User: The target is a response regulator receiver protein from Bacteroidota, possibly just one domain of it: MAITYAPKLRKVRRTPILVVENNPDQWLIIRAALAQSFPEVEPIWKNHPLQVLSFLDECASDSRSIPRLILMEPYLPNRKDGWALLEKIKAHPRYQLIPVVVMSHSEIVEDITEAYSMNIASYITKPTTYHKWVSCFQTLRRYWWEVVSFPTSA

The starting design is an 80-residue minibinder: MDEEIKKELRKLKEEVREYLKKRGIDISDLDNVKFKNDKERLAFFLYLEIRESLNSDDPEENRMILKALKRLLKKIIEDD

Modelled complex:
């Protein structure tokens, strides 16, 4: 029976992804699930919109790698804070090219509709159990790994 | 300060290691790890990632994460 964790993958250069989540309990679940299901990525956690903008500015102005994906909770802690952050990302000529996956407990149609009007890649309802988080990221891995493998200009 | 956080992390890692050992999961033999449930999986990957979950540049954020680790591990260990 093969193991579910491959330590050798941890030593390969990993793709940075940005995880925007203000709840540290939720961050720990996400971190663990990504480590199990998507070990090719290196998750970078930011828990405030200002931390996110500062981090992205550092990426744009020096040799630090720009994240290939943003996983984003829109309630940071209020909906208006997340939408304001998303708007700033999408208004920036470089950051607008980074795919954004919104992950939220909210299933409100208005939230989903507004998020897609801002050109997000996907809206995912946060799973309620650890194994569903793992399954969610396994699906994301298959989709985004294929997308990352092709050249893109926009 | 940072030494206090490091000491707490070592204590939490040992608690998780003992939890896994009681369930037949030997972290020194990663080639044959098998899990029975979500709690074992979460505990195992928290053990491996616990240090990487901290934000190295902000002591207040690191304390926040440490508290969250304690809450999560308490739930995992006590639900048995």
């Amino acid at each position: 029976m093969a193991i579910t964790y491959a330590p050798k993958l941890r030593k390969v250069r990993r793709t940075p992804i940005l995880v925007v989540e203000n709840n540290p309990d939720q961050w720990l679940i996400i971190r663990a699930a990504l480590a199990q299901s998507f070990p090719e990525v290196e998750p970078i956690w930011k828990n405030h919109p200002l931390q996110v903008l500062s981090f992205l500015d550092e990426c744009a102005s020096d040799s630090r790698s720009i994240p290939r994906l943003i996983l984003m909770e829109p309630y940071l802690p209020n909906r208006k804070d997340g939408w304001a952050l998303l708007e700033k990302i999408k208004a920036h000529p470089r950051y607008q090219l980074i795919p954004v996956v919104v992950m939220s407990h909210s299933e409100i149609v208005e939230d989903i509709t507004e998020a897609y009007s801002m050109n997000i890649a996907s809206y995912i309802t946060k799973p309620t159990t650890y194994h569903k988080w793992v399954s969610c990221f396994q699906t994301l891995r298959r989709y985004w790994w294929e997308v990352v493998s092709f050249p893109t200009s926009a | 300060m940072d030494e206090e956080i490091k000491k707490e992390l070592r204590k939490l890692k040992e608690e998780v290691r003992e939890y896994l050992k009681k369930r037949g999961i030997d972290i020194s033999d990663l080639d044959n790890v098998k899990f029975k449930n979500d709690k074992e999986r979460l505990a195992f990957f928290l053990y491996l990632e616990i240090r990487e979950s901290l934000n190295s540049d902000d002591p207040e954020e690191n304390r926040m994460i440490l508290k969250a680790l304690k809450r999560l591990l308490k739930k995992i260990i006590e639900d048995d």

Where do they meet?

Model: The binder's second and third helices cover a largely helical patch, including target Pro24, Leu28, Ala32, Ala35 and Tyr130, with the charged Asp25 and Arg31 alongside. All structures here are computed, and each effect on binding is a judgment from a prediction model, not a measurement.

User: Taking that design as the parent, what does Asn32Val/Met64Leu do? The binder's loop residue Asn32 has no steady partner, and Met64, in helix 3, rests on target Pro24.

Model: This mutant is predicted to impair binding. Val32 reaches target Thr4, but Leu64 only grazes Pro24 and Asn47, the binder shifts, and its Asp38 loses a hydrogen bond to target His131. Neither substitution can be blamed individually.

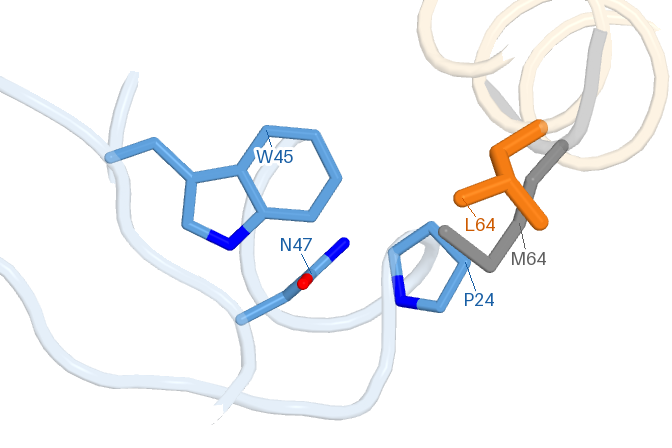
Met64Leu near target Pro24, Trp45 and Asn47, with the old side chain gray, the new one orange and target residues blue. Throughout, dashed lines are the polar contacts of just the one model drawn; the text counts only contacts that most of the models share.

User: And Leu69Ala, where helix 3 meets target Leu28?

Model: It is predicted to be very damaging, leaving no reliable bound arrangement. Alanine is probably too short to cover Leu28.

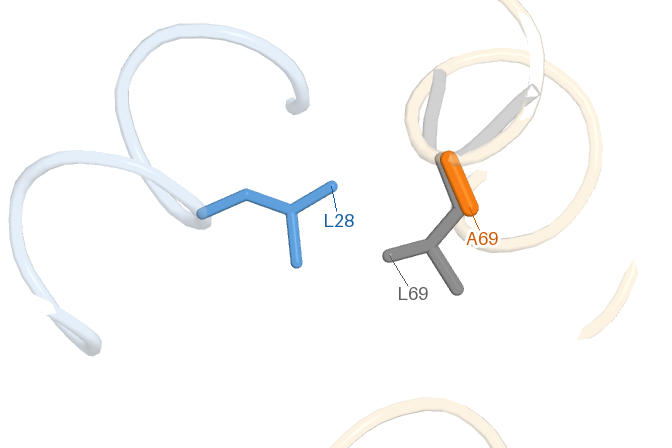
Leu69Ala beside target Leu28.

User: What about Asp38Asn/Leu72Phe? Asp38, in helix 2, touches target Tyr130 and hydrogen-bonds to His131; Leu72, in helix 3, brushes target Leu28 and Ile29.

Model: By the model, this mutant is far less likely to bind and cannot be placed with confidence. The lost charge or the bulkier ring could be responsible.

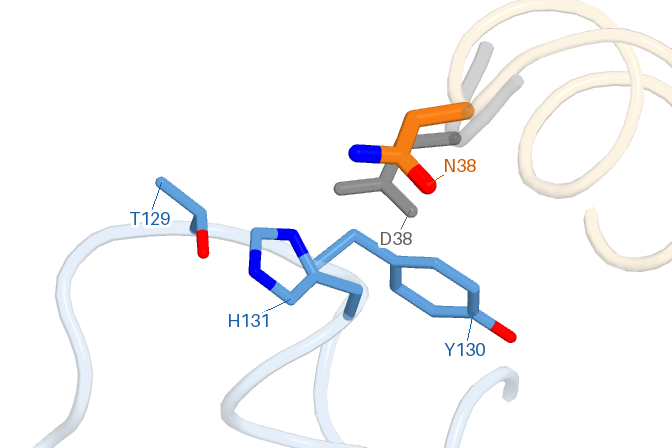
Asp38Asn laid onto the parent's pose, by target Thr129, Tyr130 and His131.

User: Phe45, in helix 2, lies against target Ala32, Ala35 and Gln36. How does Phe45Met fare?

Model: Binding is predicted to weaken. Met45 keeps those partners, while binder Ile65 gains target Leu28 and binder Met64 leaves Pro24. These contacts do not clearly explain the decline.

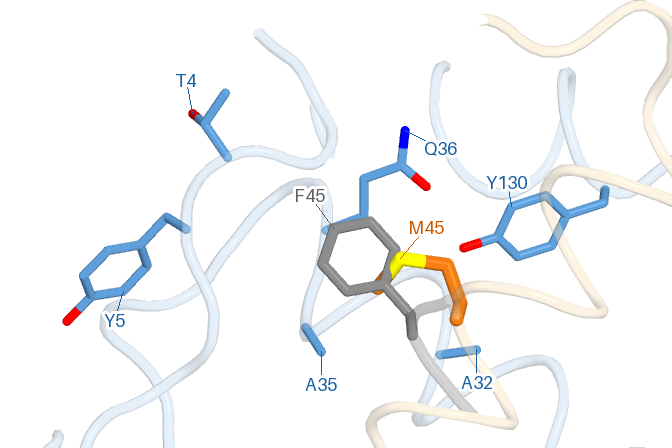
Phe45Met among target Thr4, Tyr5, Ala32, Ala35, Gln36 and Tyr130.

User: And Phe45Ile, against the same residues?

Model: That is predicted to be very harmful, and no convincing complex emerges. Isoleucine branches next to the backbone, which may suit this alanine-lined surface poorly.

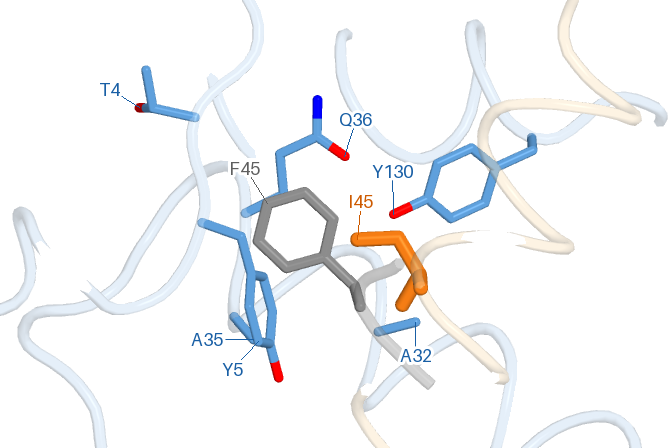
Phe45Ile among target Thr4, Tyr5, Ala32, Ala35, Gln36 and Tyr130.

User: Arg71, in helix 3, forms a salt bridge with target Asp25. What happens with Arg71Lys?

Model: The substitution is predicted to impair binding severely, with no dependable docking. Charge alone seems insufficient; arginine's longer reach and broad hydrogen-bonding head may matter.

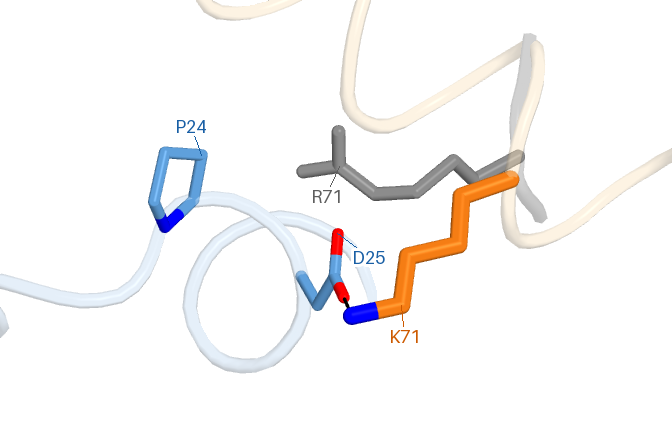
Arg71Lys near target Pro24 and Asp25.

User: How about Leu42Tyr, where helix 2 leans on target Tyr130?

Model: The model makes binding much less likely and finds no clear position for the binder. A large ring with a polar tip may not fit leucine's space.

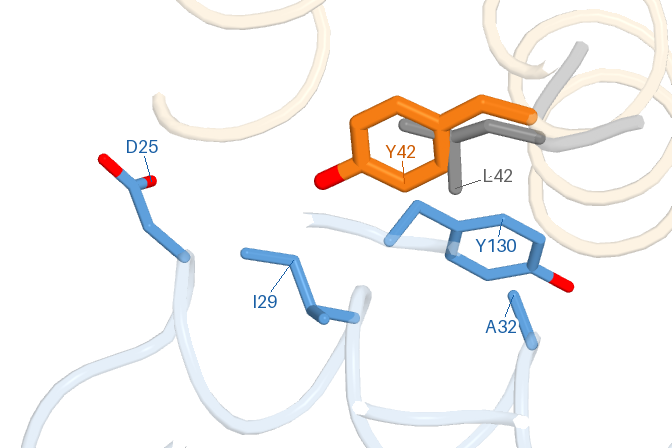
Leu42Tyr with target Asp25, Ile29, Ala32 and Tyr130.

User: Leu46, also in helix 2, contacts target Leu28 and Ala32. What does Leu46Met do?

Model: It is predicted to be harmful. Met46 holds no steady target contact, and the binder moves, separating its Asp38 from target His131 and bringing its Arg51 near the like-charged target Arg10. Leucine's compact shape probably seats the helix better.

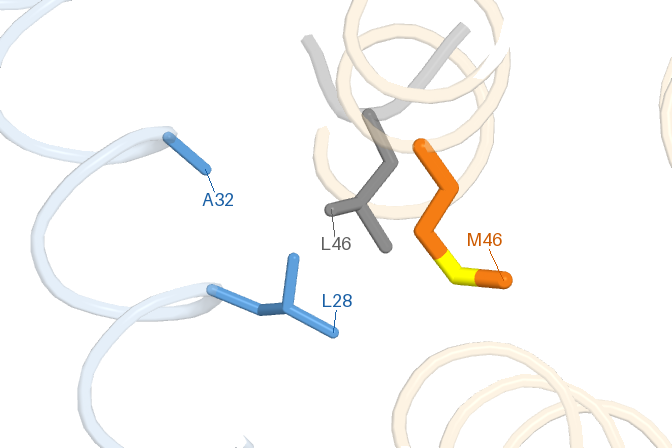
Leu46Met beside target Leu28 and Ala32.

User: And Met64Ile, at the contact with target Pro24?

Model: This is predicted to weaken binding. Ile64 keeps Pro24 and adds target Trp45, and binder Ile65 gains Leu28, so lost contacts are not the explanation. Isoleucine may simply sit less comfortably in the helix.

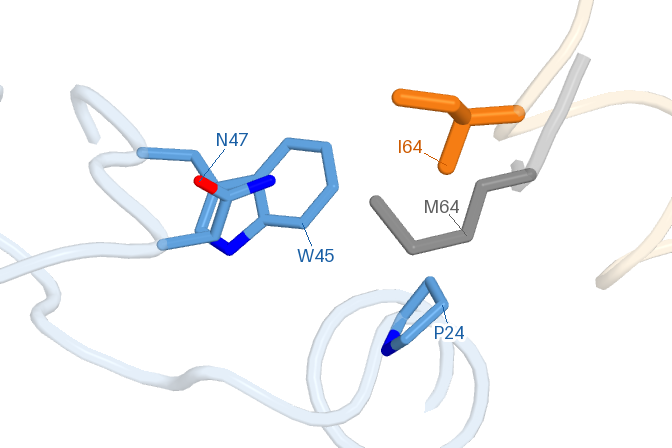
Met64Ile near target Pro24, Trp45 and Asn47.

User: Glu49, in helix 2, touches target Ala35 and forms a salt bridge with Arg31. What about Glu49Asp?

Model: It is predicted to improve binding, and this mutant becomes the parent. Asp49 only skims Arg31 and Ala35, but binder Ser53 now hydrogen-bonds to Arg31. The shorter acid may leave that arginine room to settle differently.

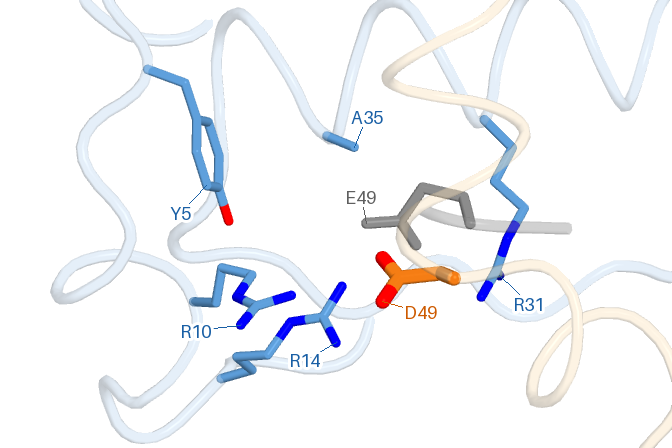
Glu49Asp with target Tyr5, Arg10, Arg14, Arg31 and Ala35.

User: What of Arg41Phe/Glu61Gln? In this parent, Arg41 in helix 2 touches target Ile3 and Tyr130 and hydrogen-bonds to the Met1 backbone. Glu61, in helix 3, hydrogen-bonds to target Gln51.

Model: The pair is predicted to be advantageous, and both substitutions carry forward. Phe41 nestles among target Ile3, Thr4, Tyr5, Ala35 and Gln36, while Gln61 lies against Trp45. Binder Phe35 forms a backbone hydrogen bond with Ile3, and binder Asp38 trades the His131 backbone for Gln36. A few packing contacts fade, but a better grip on the target's N-terminal loop may outweigh them. The credit cannot be divided between the substitutions.

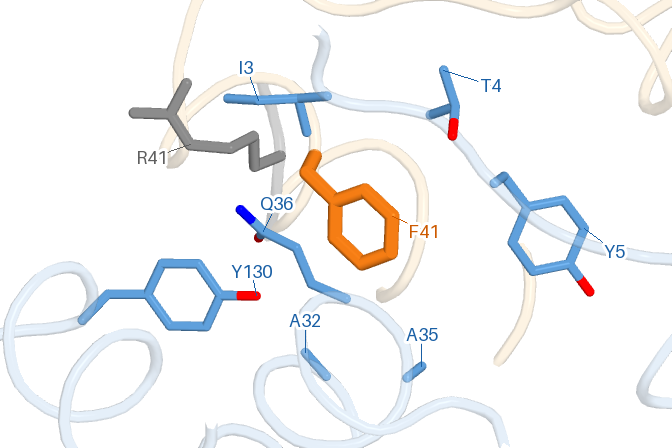
Arg41Phe among target Ile3, Thr4, Tyr5, Ala32, Ala35, Gln36 and Tyr130.

User: With Phe41 between that loop and target Ala35 and Gln36, what does Phe41Trp do?

Model: It is predicted to weaken binding sharply, and no trustworthy complex remains. The double ring is probably too large for the space.

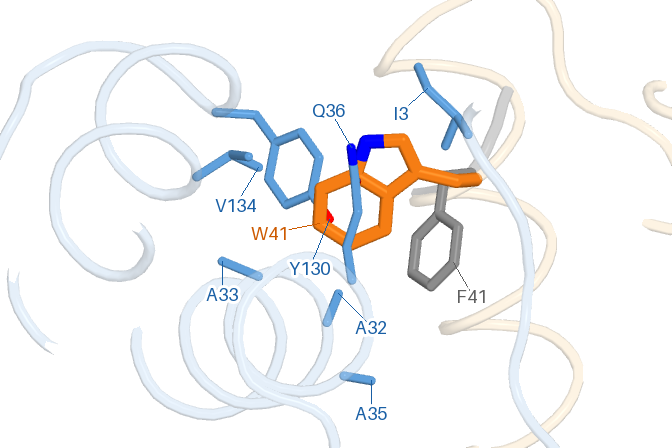
Phe41Trp laid onto the parent's pose, among target Ile3, Ala32, Ala33, Ala35, Gln36, Tyr130 and Val134.

User: Phe45 now touches target Tyr5, Arg31, Ala32 and Ala35. How does Phe45Leu fare?

Model: The substitution is predicted to be highly damaging. Leu45 keeps the alanines but loses Tyr5 and Arg31, and binder Phe35, Phe41 and Met64 also shed contacts, although Val33 gains a backbone hydrogen bond to target Tyr5. Leucine may lack the reach to span this surface.

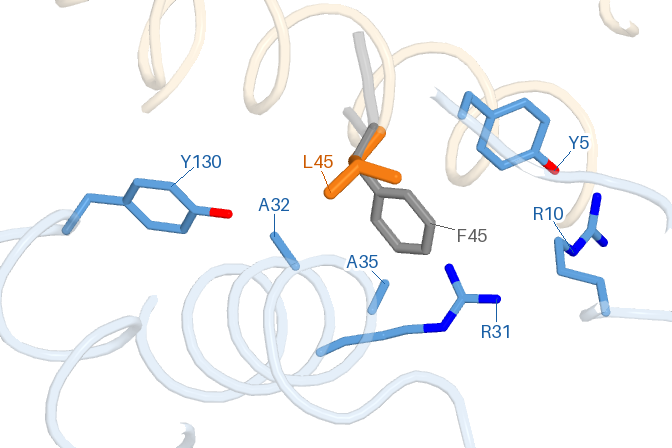
Phe45Leu with target Tyr5, Arg10, Arg31, Ala32, Ala35 and Tyr130.

User: And Glu52Arg/Leu69Ala? Glu52, in helix 2, pairs with target Arg31, and Leu69 still covers target Leu28.

Model: This mutant is far less likely to bind, by the model, and its placement is uncertain. Arg52 could repel Arg31, but Leu69Ala alone is already predicted to be very damaging in the starting design and may be enough.

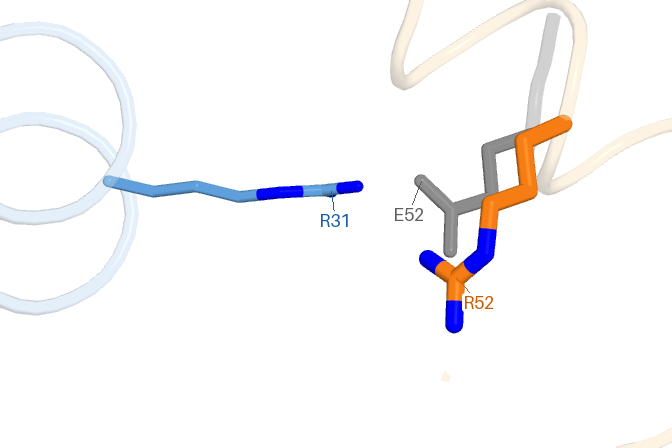
Glu52Arg laid onto the parent's pose, beside target Arg31.

User: The binder's loop residue Lys34 lightly touches target Ile3 and Thr4. What happens with Lys34Glu?

Model: Predicted binding is greatly impaired, with no well-defined complex. Such faint contacts do not explain it, though reversing the charge might disturb the binder's loop.

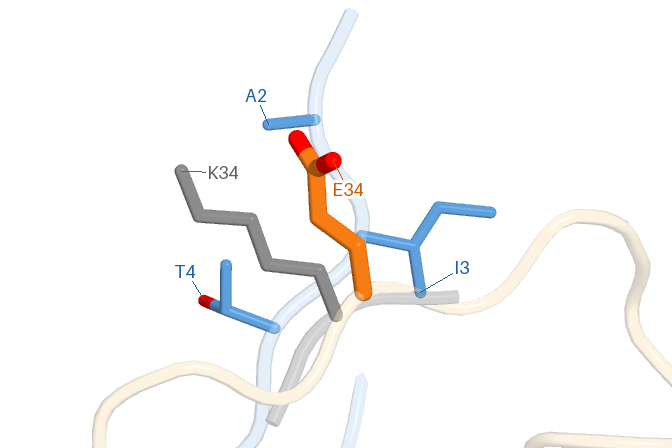
Lys34Glu laid onto the parent's pose, near target Ala2, Ile3 and Thr4.

User: What about Phe45Met in this parent, where the ring meets target Tyr5, Arg31, Ala32 and Ala35?

Model: Here it is predicted to strengthen binding, giving a new parent. Met45 gives up Arg31 but, unlike leucine, retains Tyr5 along with the alanines. Since the same substitution is predicted to harm the starting design, context matters: a long, flexible chain may fit better with Phe41 and Asp49 nearby.

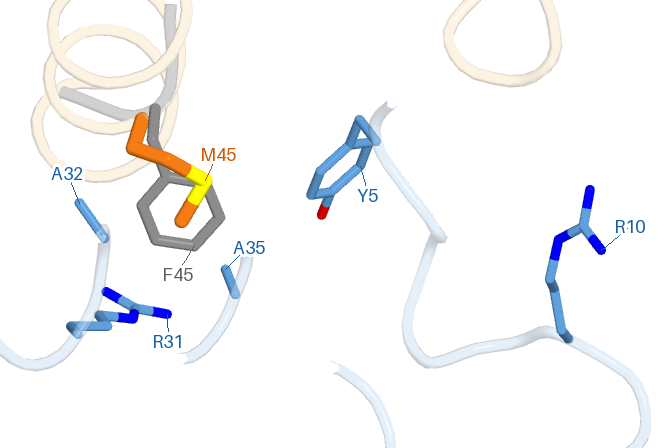
Phe45Met with target Tyr5, Arg10, Arg31, Ala32 and Ala35.

User: And Asn37Arg/Gln61Asn? Asn37, in the binder's loop, grazes target Ile3, and Gln61 rests on target Trp45.

Model: Together they are predicted to be very harmful, leaving no credible docking. Asn61 may fall short of Trp45, or Arg37 may disturb the loop; this mutant cannot distinguish the two.

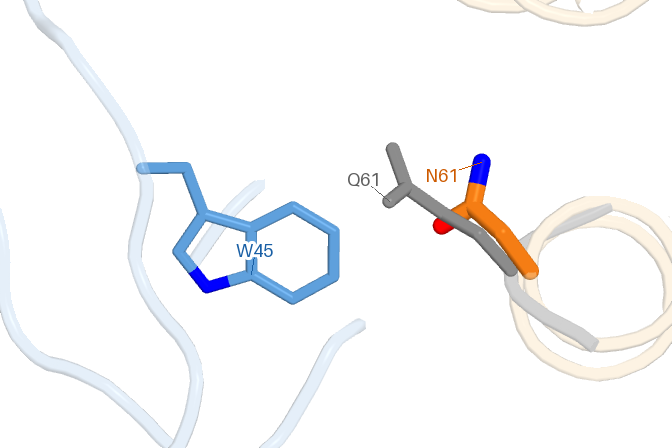
Gln61Asn laid onto the parent's pose, beside target Trp45.

User: Which design is best overall?

Model: The one carrying Arg41Phe/Phe45Met/Glu49Asp/Glu61Gln, which has a confidently modelled interface and is predicted to bind far better than the start: MDEEIKKELRKLKEEVREYLKKRGIDISDLDNVKFKNDKEFLAFMLYLDIRESLNSDDPEQNRMILKALKRLLKKIIEDD

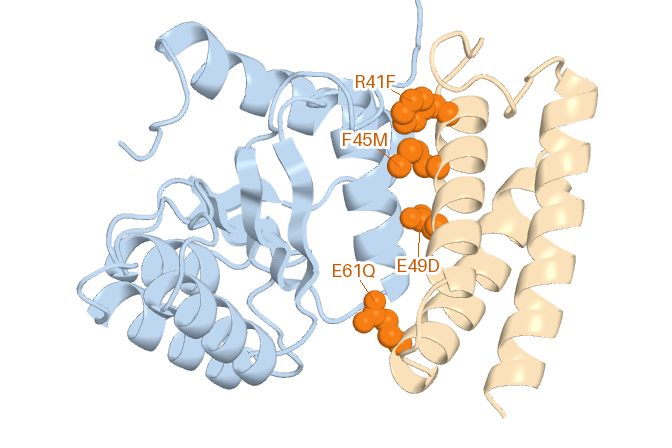
The final complex, with the target pale blue, the binder pale orange and side chains that differ from the start as orange spheres.

User: What does this target want from a binder?

Model: The predictions favor a closely fitted hydrophobic core. Binder Leu46 and Leu69 cover target Leu28, Leu42 meets Ile29 and Tyr130, and Met64 rests on Pro24. Phe41, with Met45 in that setting, links the target's Tyr5 to its helix around Ala35, while binder Phe35 holds the Ile3 backbone.

Around that core, they favor Arg71 opposite target Asp25, and the acidic Asp49 and Glu52 opposite target Arg31, both forming salt bridges in the final model. Binder Asp38 hydrogen-bonds to Gln36 and His131, and Gln61 lies on Trp45, though neither position is changed alone.

They disfavor oversized rings such as Trp41 and Tyr42, branched side chains at 45 and isoleucine at 64, methionine at 46, alanine at 69, lysine at 71 and glutamate at 34.